A lone tryptophan sits among the tyrosines and alanines of a helical binding site, with charged side chains at either end of the patch. The site belongs to our target, a DUF2799 domain-containing protein from a Betaproteobacteria bacterium.

Target sequence: MTYYLHRAVAIALCALAAGCASMSENQCRATNWYNQGENDGLLGLQARIDQYAYQCAKYQIQPAEKDYLAGWAYGYSEHNTRVSGSKM

The starting design is a 94-residue minibinder: NNFDEPLSREQLRRFARMALRGLAEKRGKYSPEEAEELVDEYAEKFEEIVKEDEKQHRAIKLIVEAPENFSADVIIAVFEFAVRKYEERKRAAQ

Co-folded model of the target and the binder:
């Protein structure tokens, strides 16, 4: 687990979401974690709750991991439907 | 268009069993025997919620169709959120 957390943090910091990779304290406090998971899942991203937990820990804020993962599962199911059912 | 394919009672039993075993093994919430005894109760609750909640239906279906792709944490999270939704609906009904 620690090994994957370290790698997940490195990936989140580096490049994939320029300008959106880090969270401010206000974002950590105000985020609806189900909706955040849903958005990440819709994009087909891996669940990133460890990255958010690491980022928000410096503000002593714990993201609602269970809400995030539930939303992520739904969003990812929608992503899979679009990919497998697409007829370009 | 609300739901792609309906979930069967047996699929819901498999989902509930996976989540309850995870709660027993990884969270210590139940003994293994207690977890197995609860499977049918939660499958019945989920049968109600998936008829009217597309998001819970799709998330549960995703897991049931490819359970090897998901961690116990994801399975437990979907289970607990669906239970919360069921309880909210029961409270709103009375």
């Amino acid at each position: 687990m620690t090994y994957y957390l370290h790698r997940a943090v490195a990936i989140a910091l580096c490049a994939l979401a320029a300008g959106c990779a880090s969270m401010s304290e206000n974002q950590c406090r105000a985020t609806n974690w189900y909706n955040q998971g849903e958005n990440d899942g819709l994009l087909g991203l891996q669940a990133r709750i460890d990255q958010y937990a690491y980022q928000c820990a410096k503000y002593q804020i714990q993201p609602a991991e269970k809400d995030y993962l539930a939303g992520w599962a739904y969003g990812y199911s929608e992503h899979n439907t679009r990919v497998s059912g697409s007829k370009m | 268009n609300n739901f792609d394919e309906p979930l069967s009672r047996e699929q819901l039993r498999r989902f509930a069993r996976m989540a309850l075993r995870g709660l027993a093994e990884k969270r210590g919430k139940y003994s293994p025997e207690e977890a197995e005894e609860l499977v049918d109760e939660y499958a019945e609750k989920f049968e109600e919620i998936v008829k009217e909640d597309e998001k819970q239906h799709r998330a549960i279906k995703l897991i049931v169709e490819a359970p090897e792709n998901f961690s116990a944490d994801v399975i437990i999270a979907v289970f607990e959120f669906a239970v919360r939704k069921y309880e909210e609906r029961k409270r709103a009904a009375q």

Every structure here is computed, and each verdict rests on a predicted interface score, not a measured affinity.

The binder meets the target mainly through two helices. On helix 3, K55 and R58 form salt bridges with target E38 and E78, while A59 and L62 lie against target A73 and its neighbours. On helix 4, A77 touches target K66 and L69, F81 rests on target Y34 and A70, and E80 and R84 pair with target K66 and D67. Between the helices, binder F70 reaches from a loop to that tryptophan, W72. All substitutions below are in the binder, and each variant is built from and compared with the current lead.

## P32E, F81R and R84K

Combining P32E, F81R and R84K gives a far poorer predicted binder than the start. The variant cannot be placed reliably on the target. P32, on helix 2, has no lasting contact to lose, and lysine keeps the charge that R84 offers target D67. Suspicion therefore falls on F81R, which puts a charge where a nonpolar ring meets target Y34 and A70, though its effect is not isolated.

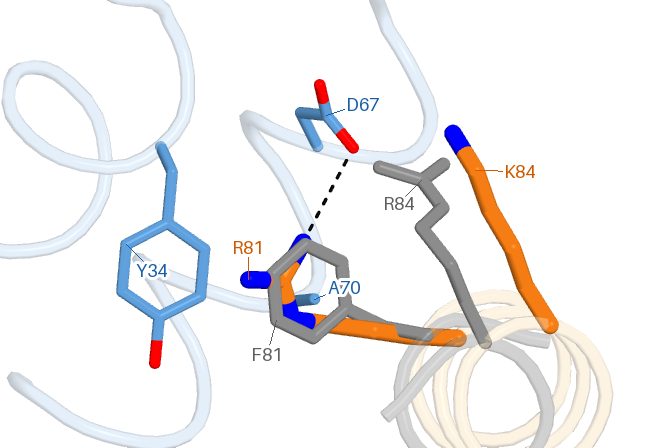
F81R and R84K, with old side chains in gray, new ones in orange, and target Y34, D67 and A70 in blue. These views use one predicted model apiece and draw its polar contacts as dashes; the text counts only contacts that most of the models share.

## R58K, L62H and D73H

With R58K, L62H and D73H, the design comes out ahead in the prediction and becomes the current lead. K58 keeps arginine's contacts with target Y74 and E78, while H62 retains only S77 of leucine's target partners. On helix 4, D73 had placed a negative charge near target E65; H73 instead hydrogen-bonds to it and touches target L69. Binder F70 also picks up target A73. Relief of repulsion is a plausible reason, but the credit belongs to the set.

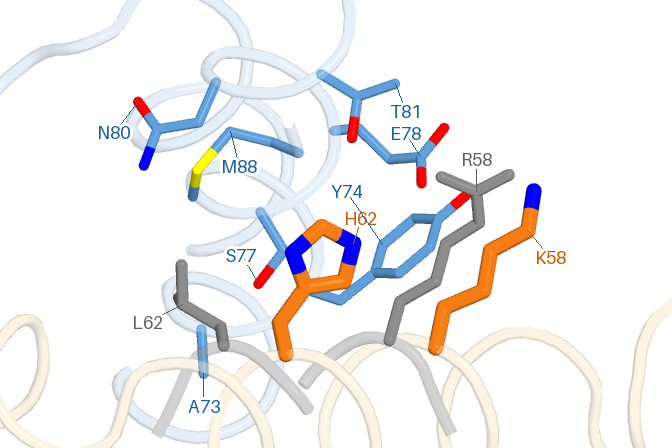
R58K and L62H near target A73, Y74, S77, E78 and T81.

## K55N, A77I and F81M

The trio K55N, A77I and F81M is predicted to be strongly deleterious. No dependable binding mode emerges. Asparagine lacks the charge for a salt bridge with target E38, isoleucine adds branched bulk beside target K66 and L69, and methionine replaces a flat ring with a flexible chain. Any of these could be responsible.

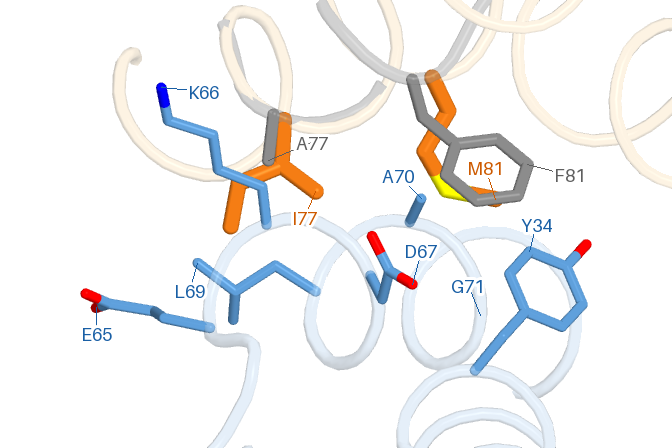
F81M and A77I, overlaid on the lead's pose, with target Y34, K66, L69 and A70.

## A77M, F81K and R84E

A variant carrying A77M, F81K and R84E, all on helix 4, is far inferior by the score. Its position on the target is uncertain, leaving only the old contacts to reason from. It gives up the ring that covers target Y34, D67 and A70, and reverses the charge facing D67. The separate effects cannot be untangled.

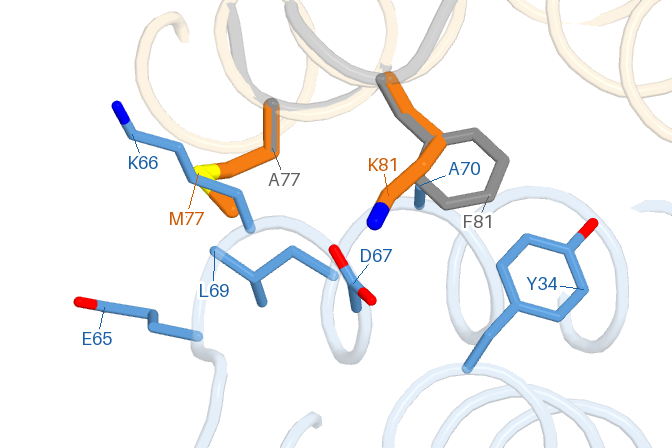
F81K and A77M, placed on the lead's pose, beside target Y34, K66, D67, L69 and A70.

## K55D

K55D alone is expected to make a much weaker binder. In the current lead, this helix 3 lysine pairs with target E38 and leans on target Y74; with aspartate, no convincing complex forms. A short acidic side chain probably turns attraction to E38 into repulsion, and offers less hydrocarbon to the tyrosine.

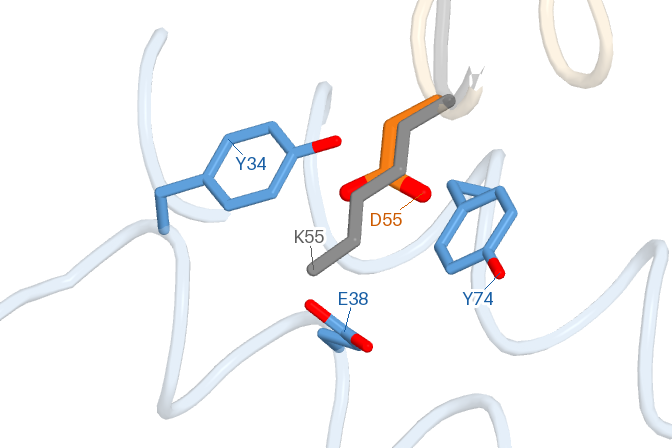
K55D, superimposed on the lead's pose, with target Y34, E38 and Y74.

## A59I, H73K and V78L

Together, A59I, H73K and V78L come out far behind in the prediction. The contacts look reasonable: I59 still meets target A73 and Y74, binder K73 forms a salt bridge with target E65, and L78 on helix 4 presses against target A70 and A73, which valine only grazes. Binder F70, however, loses target A73. The larger side chains may hold the helices apart, but the contacts do not clearly explain so large a drop.

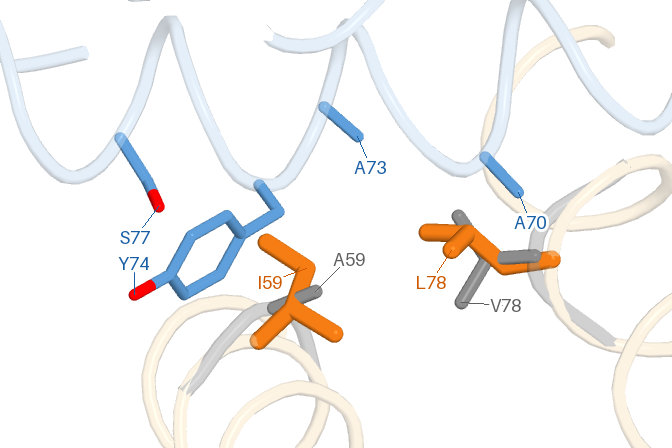
A59I and V78L opposite target A70, A73, Y74 and S77.

## K55R, A59Q and A77I

Introducing K55R, A59Q and A77I yields a much poorer predicted binder. There is no trustworthy pose to inspect. Arginine preserves the positive charge facing target E38, whereas both alanines give way to larger residues. Crowding against target A73 and Y74, or against K66 and L69, is a reasonable guess.

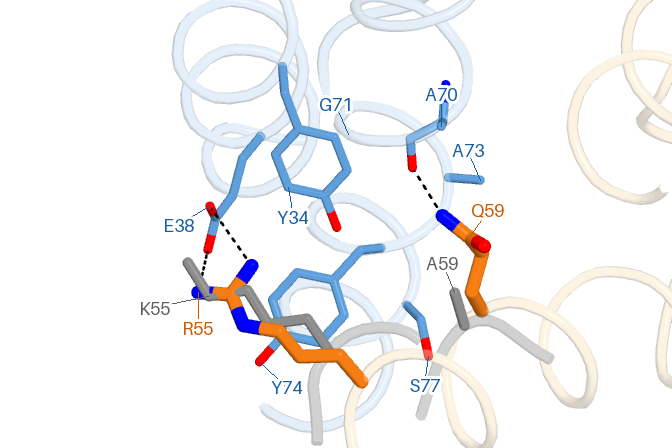
A59Q and K55R with target Y34, E38, A73 and Y74.

## R27Q, E80Y and F81A

The score ranks the variant with R27Q, E80Y and F81A as far inferior. On helix 1, Q27 removes a positive charge near target K66, while Y80 touches that lysine without glutamate's salt bridge. A81 only brushes target A70 and no longer reaches Y34 or D67. Elsewhere, binder K58 gains target S77 and binder A59 loses target Y74. The lost packing and charge pairing probably outweigh any relief of repulsion.

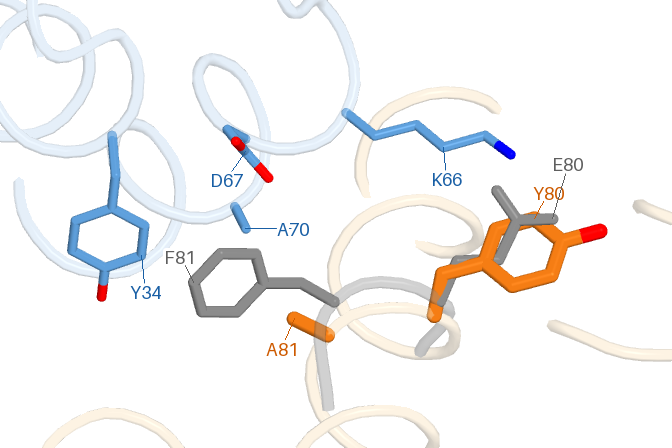
F81A and E80Y beside target Y34, K66, D67 and A70.

## V74Y

The single substitution V74Y is predicted to be highly deleterious. This helix 4 valine nestles against target W72, and with tyrosine the binder finds no well-defined placement. Aromatic rings often pair well with tryptophan, but this spot seems to lack room for one.

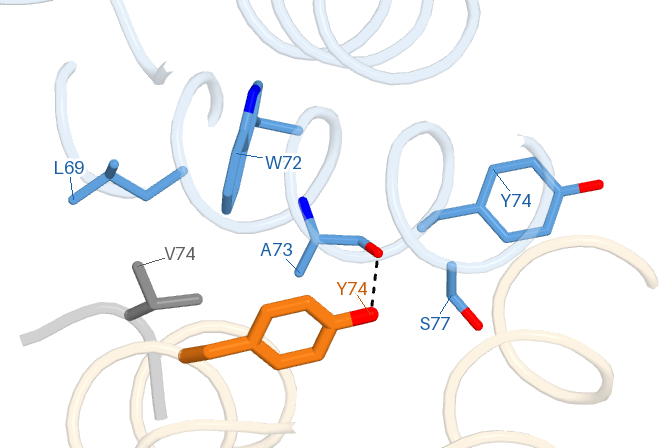
V74Y near target L69, W72 and A73.

## H62A

Trimming helix 3 with H62A leaves the design far behind in the prediction. Histidine lies against target S77 in the current lead. With alanine, the binder adopts a different pose in which A62 makes only glancing contact with target A70. The larger side chain may help hold this helix in register.

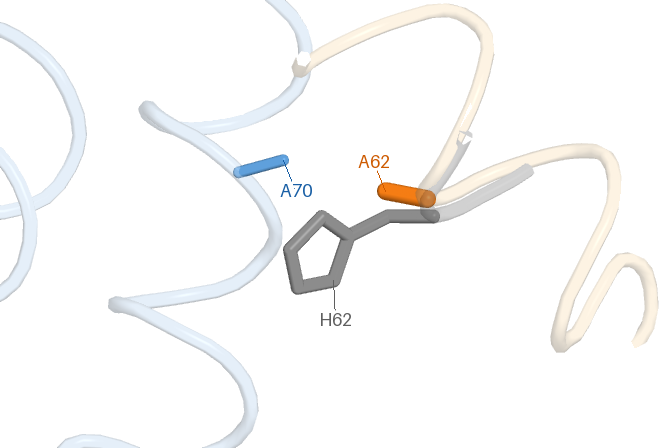
H62A and target A70, with the earlier binder overlaid on the variant's pose.

## K58L, A77R and F81Y

A much weaker binder is expected from K58L, A77R and F81Y. L58 still touches target Y74 but cannot form the salt bridge to E78. R77 keeps alanine's partners and adds a salt bridge with target E65, and Y81 covers the same residues as phenylalanine. Losing E78 is the most visible cost, although the bulk of R77 or the hydroxyl of Y81 could also matter.

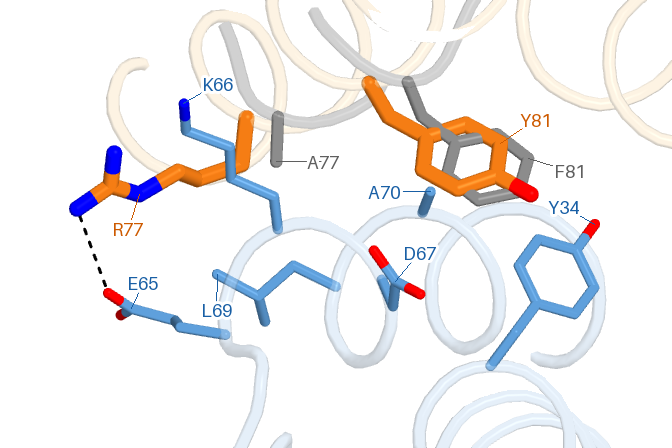
F81Y and A77R with target Y34, E65, K66, D67, L69 and A70.

## F81K

On its own, F81K makes a far poorer predicted binder. Without the ring against target Y34, D67 and A70, the model cannot settle on a complex. Lysine might seem a good partner for D67, but this patch apparently prefers a broad nonpolar surface. The same substitution could be enough to explain the earlier result with A77M and R84E.

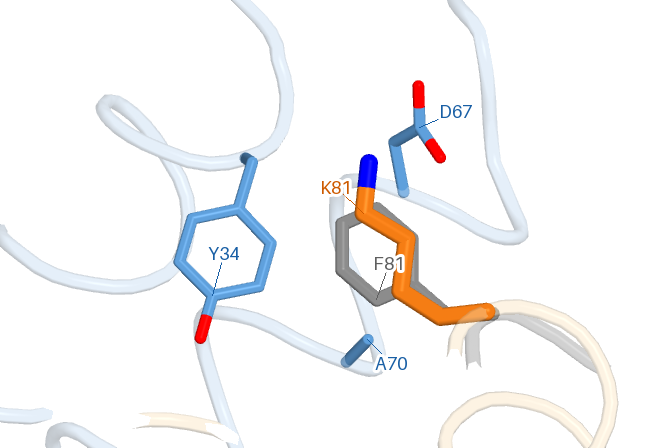
F81K facing target Y34, D67 and A70.

## A77N

A77N is predicted to be beneficial, and it joins K58, H62 and H73 in the current lead. Asparagine touches target K66 and L69 just as alanine does, so the contacts do not explain the gain. A compact polar group may suit a position next to a lysine, and the result shows that something a little larger than alanine can fit.

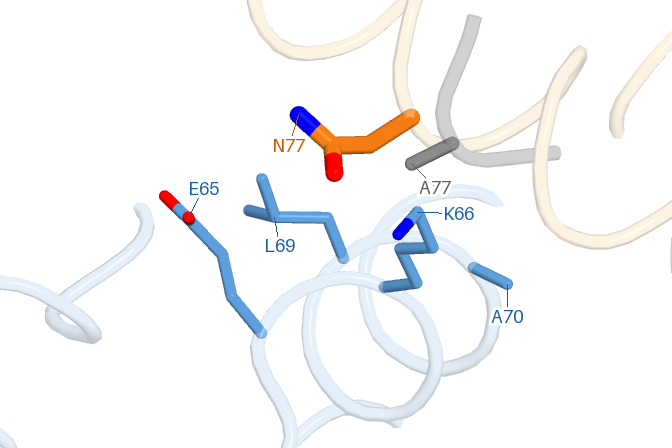
A77N among target E65, K66, L69 and A70.

## E80R, F81L and R84L

Against the new lead, E80R, F81L and R84L come out far behind in the prediction. No reliable arrangement of the two proteins is found. Arginine would bring a positive charge toward target K66, L84 cannot pair with target D67, and L81 is nonpolar but lacks the aromatic face. Each is a plausible liability.

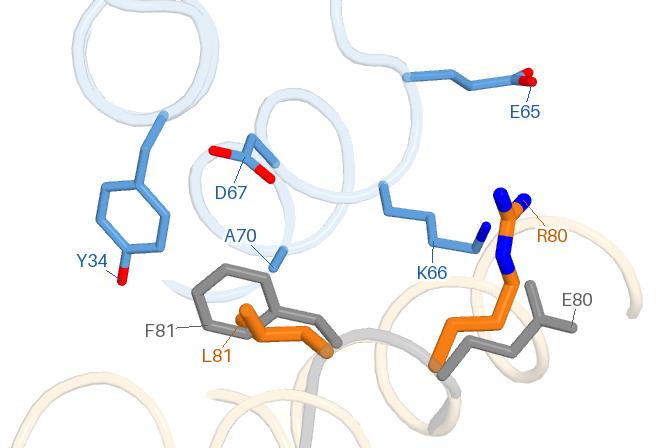
F81L and E80R, overlaid on the lead's pose, with target Y34, K66, D67 and A70.

## E80F, F81V and R84L

Changing the same positions with E80F, F81V and R84L is also predicted to be strongly deleterious. The binding mode is again unresolved. This variant removes the charges facing target K66 and D67 and shortens the side chain reaching toward target Y34. A new phenylalanine at 80 apparently cannot make up for those changes.

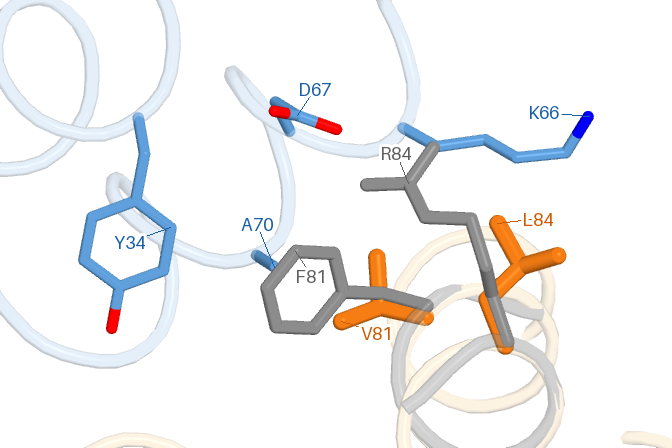
F81V and R84L, placed on the lead's pose, beside target Y34, K66, D67 and A70.

## K58R, N77A and R84E

The variant with K58R, N77A and R84E is superior by the score and takes over as the current lead. The first two substitutions restore starting residues: R58 keeps the salt bridge to target E78 and lies along both E78 and Y74, while A77 still meets target K66 and L69. E84 switches its salt bridge to target K66, despite sitting near the like-charged D67. Binder K55 loses a contact with target Y34.

Since N77A undoes an earlier gain, arginine's packing or the new charge pair may be responsible, but neither is tested alone.

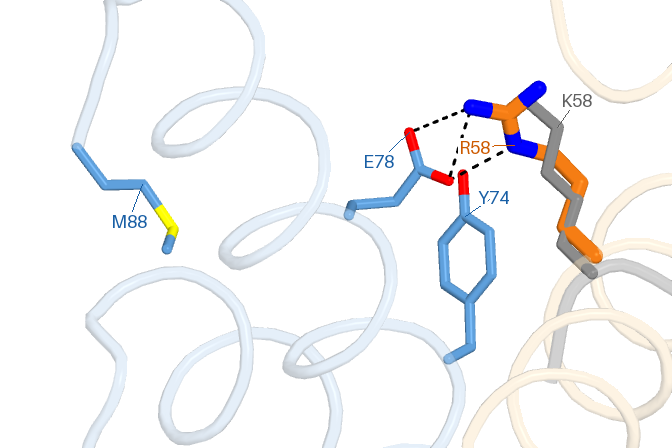
K58R with target Y74, E78 and M88.

## R27Y, F79H and E84R

R27Y, F79H and E84R are expected to give a weaker binder, so the current lead stands. Positions 27 and 79 have no persistent target contact before or after. R84 returns to target D67 at the expense of the K66 pairing, while binder A59 loses target A73 and binder F70 loses target Y76. This is consistent with a preference for glutamate at 84, though the other substitutions could act through the binder's own fold.

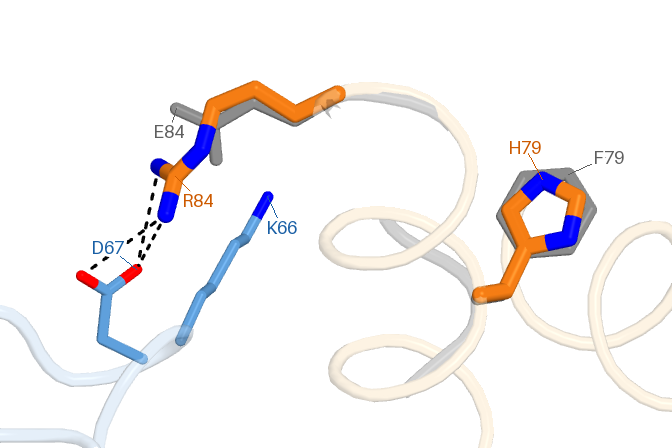
E84R and F79H, shown with target K66 and D67.

## The design and its target

The best design overall is the variant made with K58R, N77A and R84E. It is a far better predicted binder than the start and has a confidently modelled interface, yet its only net substitutions are L62H, D73H and R84E.

Final sequence: NNFDEPLSREQLRRFARMALRGLAEKRGKYSPEEAEELVDEYAEKFEEIVKEDEKQHRAIKHIVEAPENFSAHVIIAVFEFAVEKYEERKRAAQ

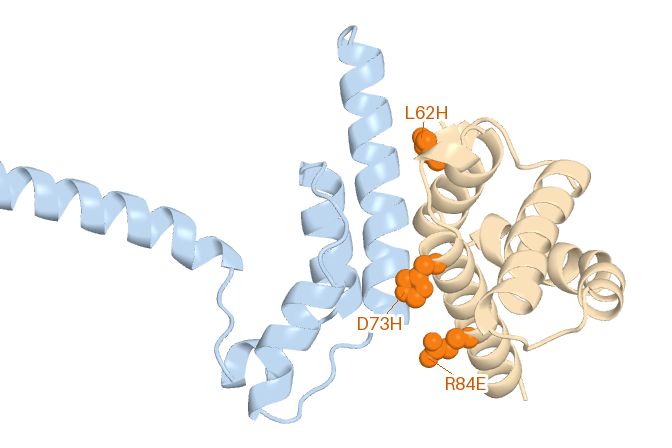
The final complex, with the target in pale blue, the binder in pale orange, and side chains that differ from the start as orange spheres.

On binder helix 3, the predictions favor long, positive side chains at 55 and 58, which pair with target E38 and E78 while resting on Y74. Lysine is the supported choice at 55, and both lysine and arginine appear in leads at 58. They also favor histidine at 62, which in the final model hydrogen-bonds to target T81 and the backbone of S77.

Across the middle of the site, the favored residues are compact: alanine at binder 59, valine at 74 and 78, and alanine or asparagine at 77. Two binder phenylalanines supply broader surfaces, F70 against target W72, A73 and Y76, and F81 against target Y34, D67 and A70. Every variant that replaces F81 falls far behind, although only lysine is tested alone. At the charged edge, the best model places glutamates at 80 and 84 near target K66 and has histidine instead of aspartate at 73, preferences drawn from combined substitutions.

The predictions argue most directly against aspartate at binder 55, alanine at 62, tyrosine at 74 and lysine at 81. More tentatively, they discourage bulky side chains at 59, 77 and 78, and removing the positive charge at 58.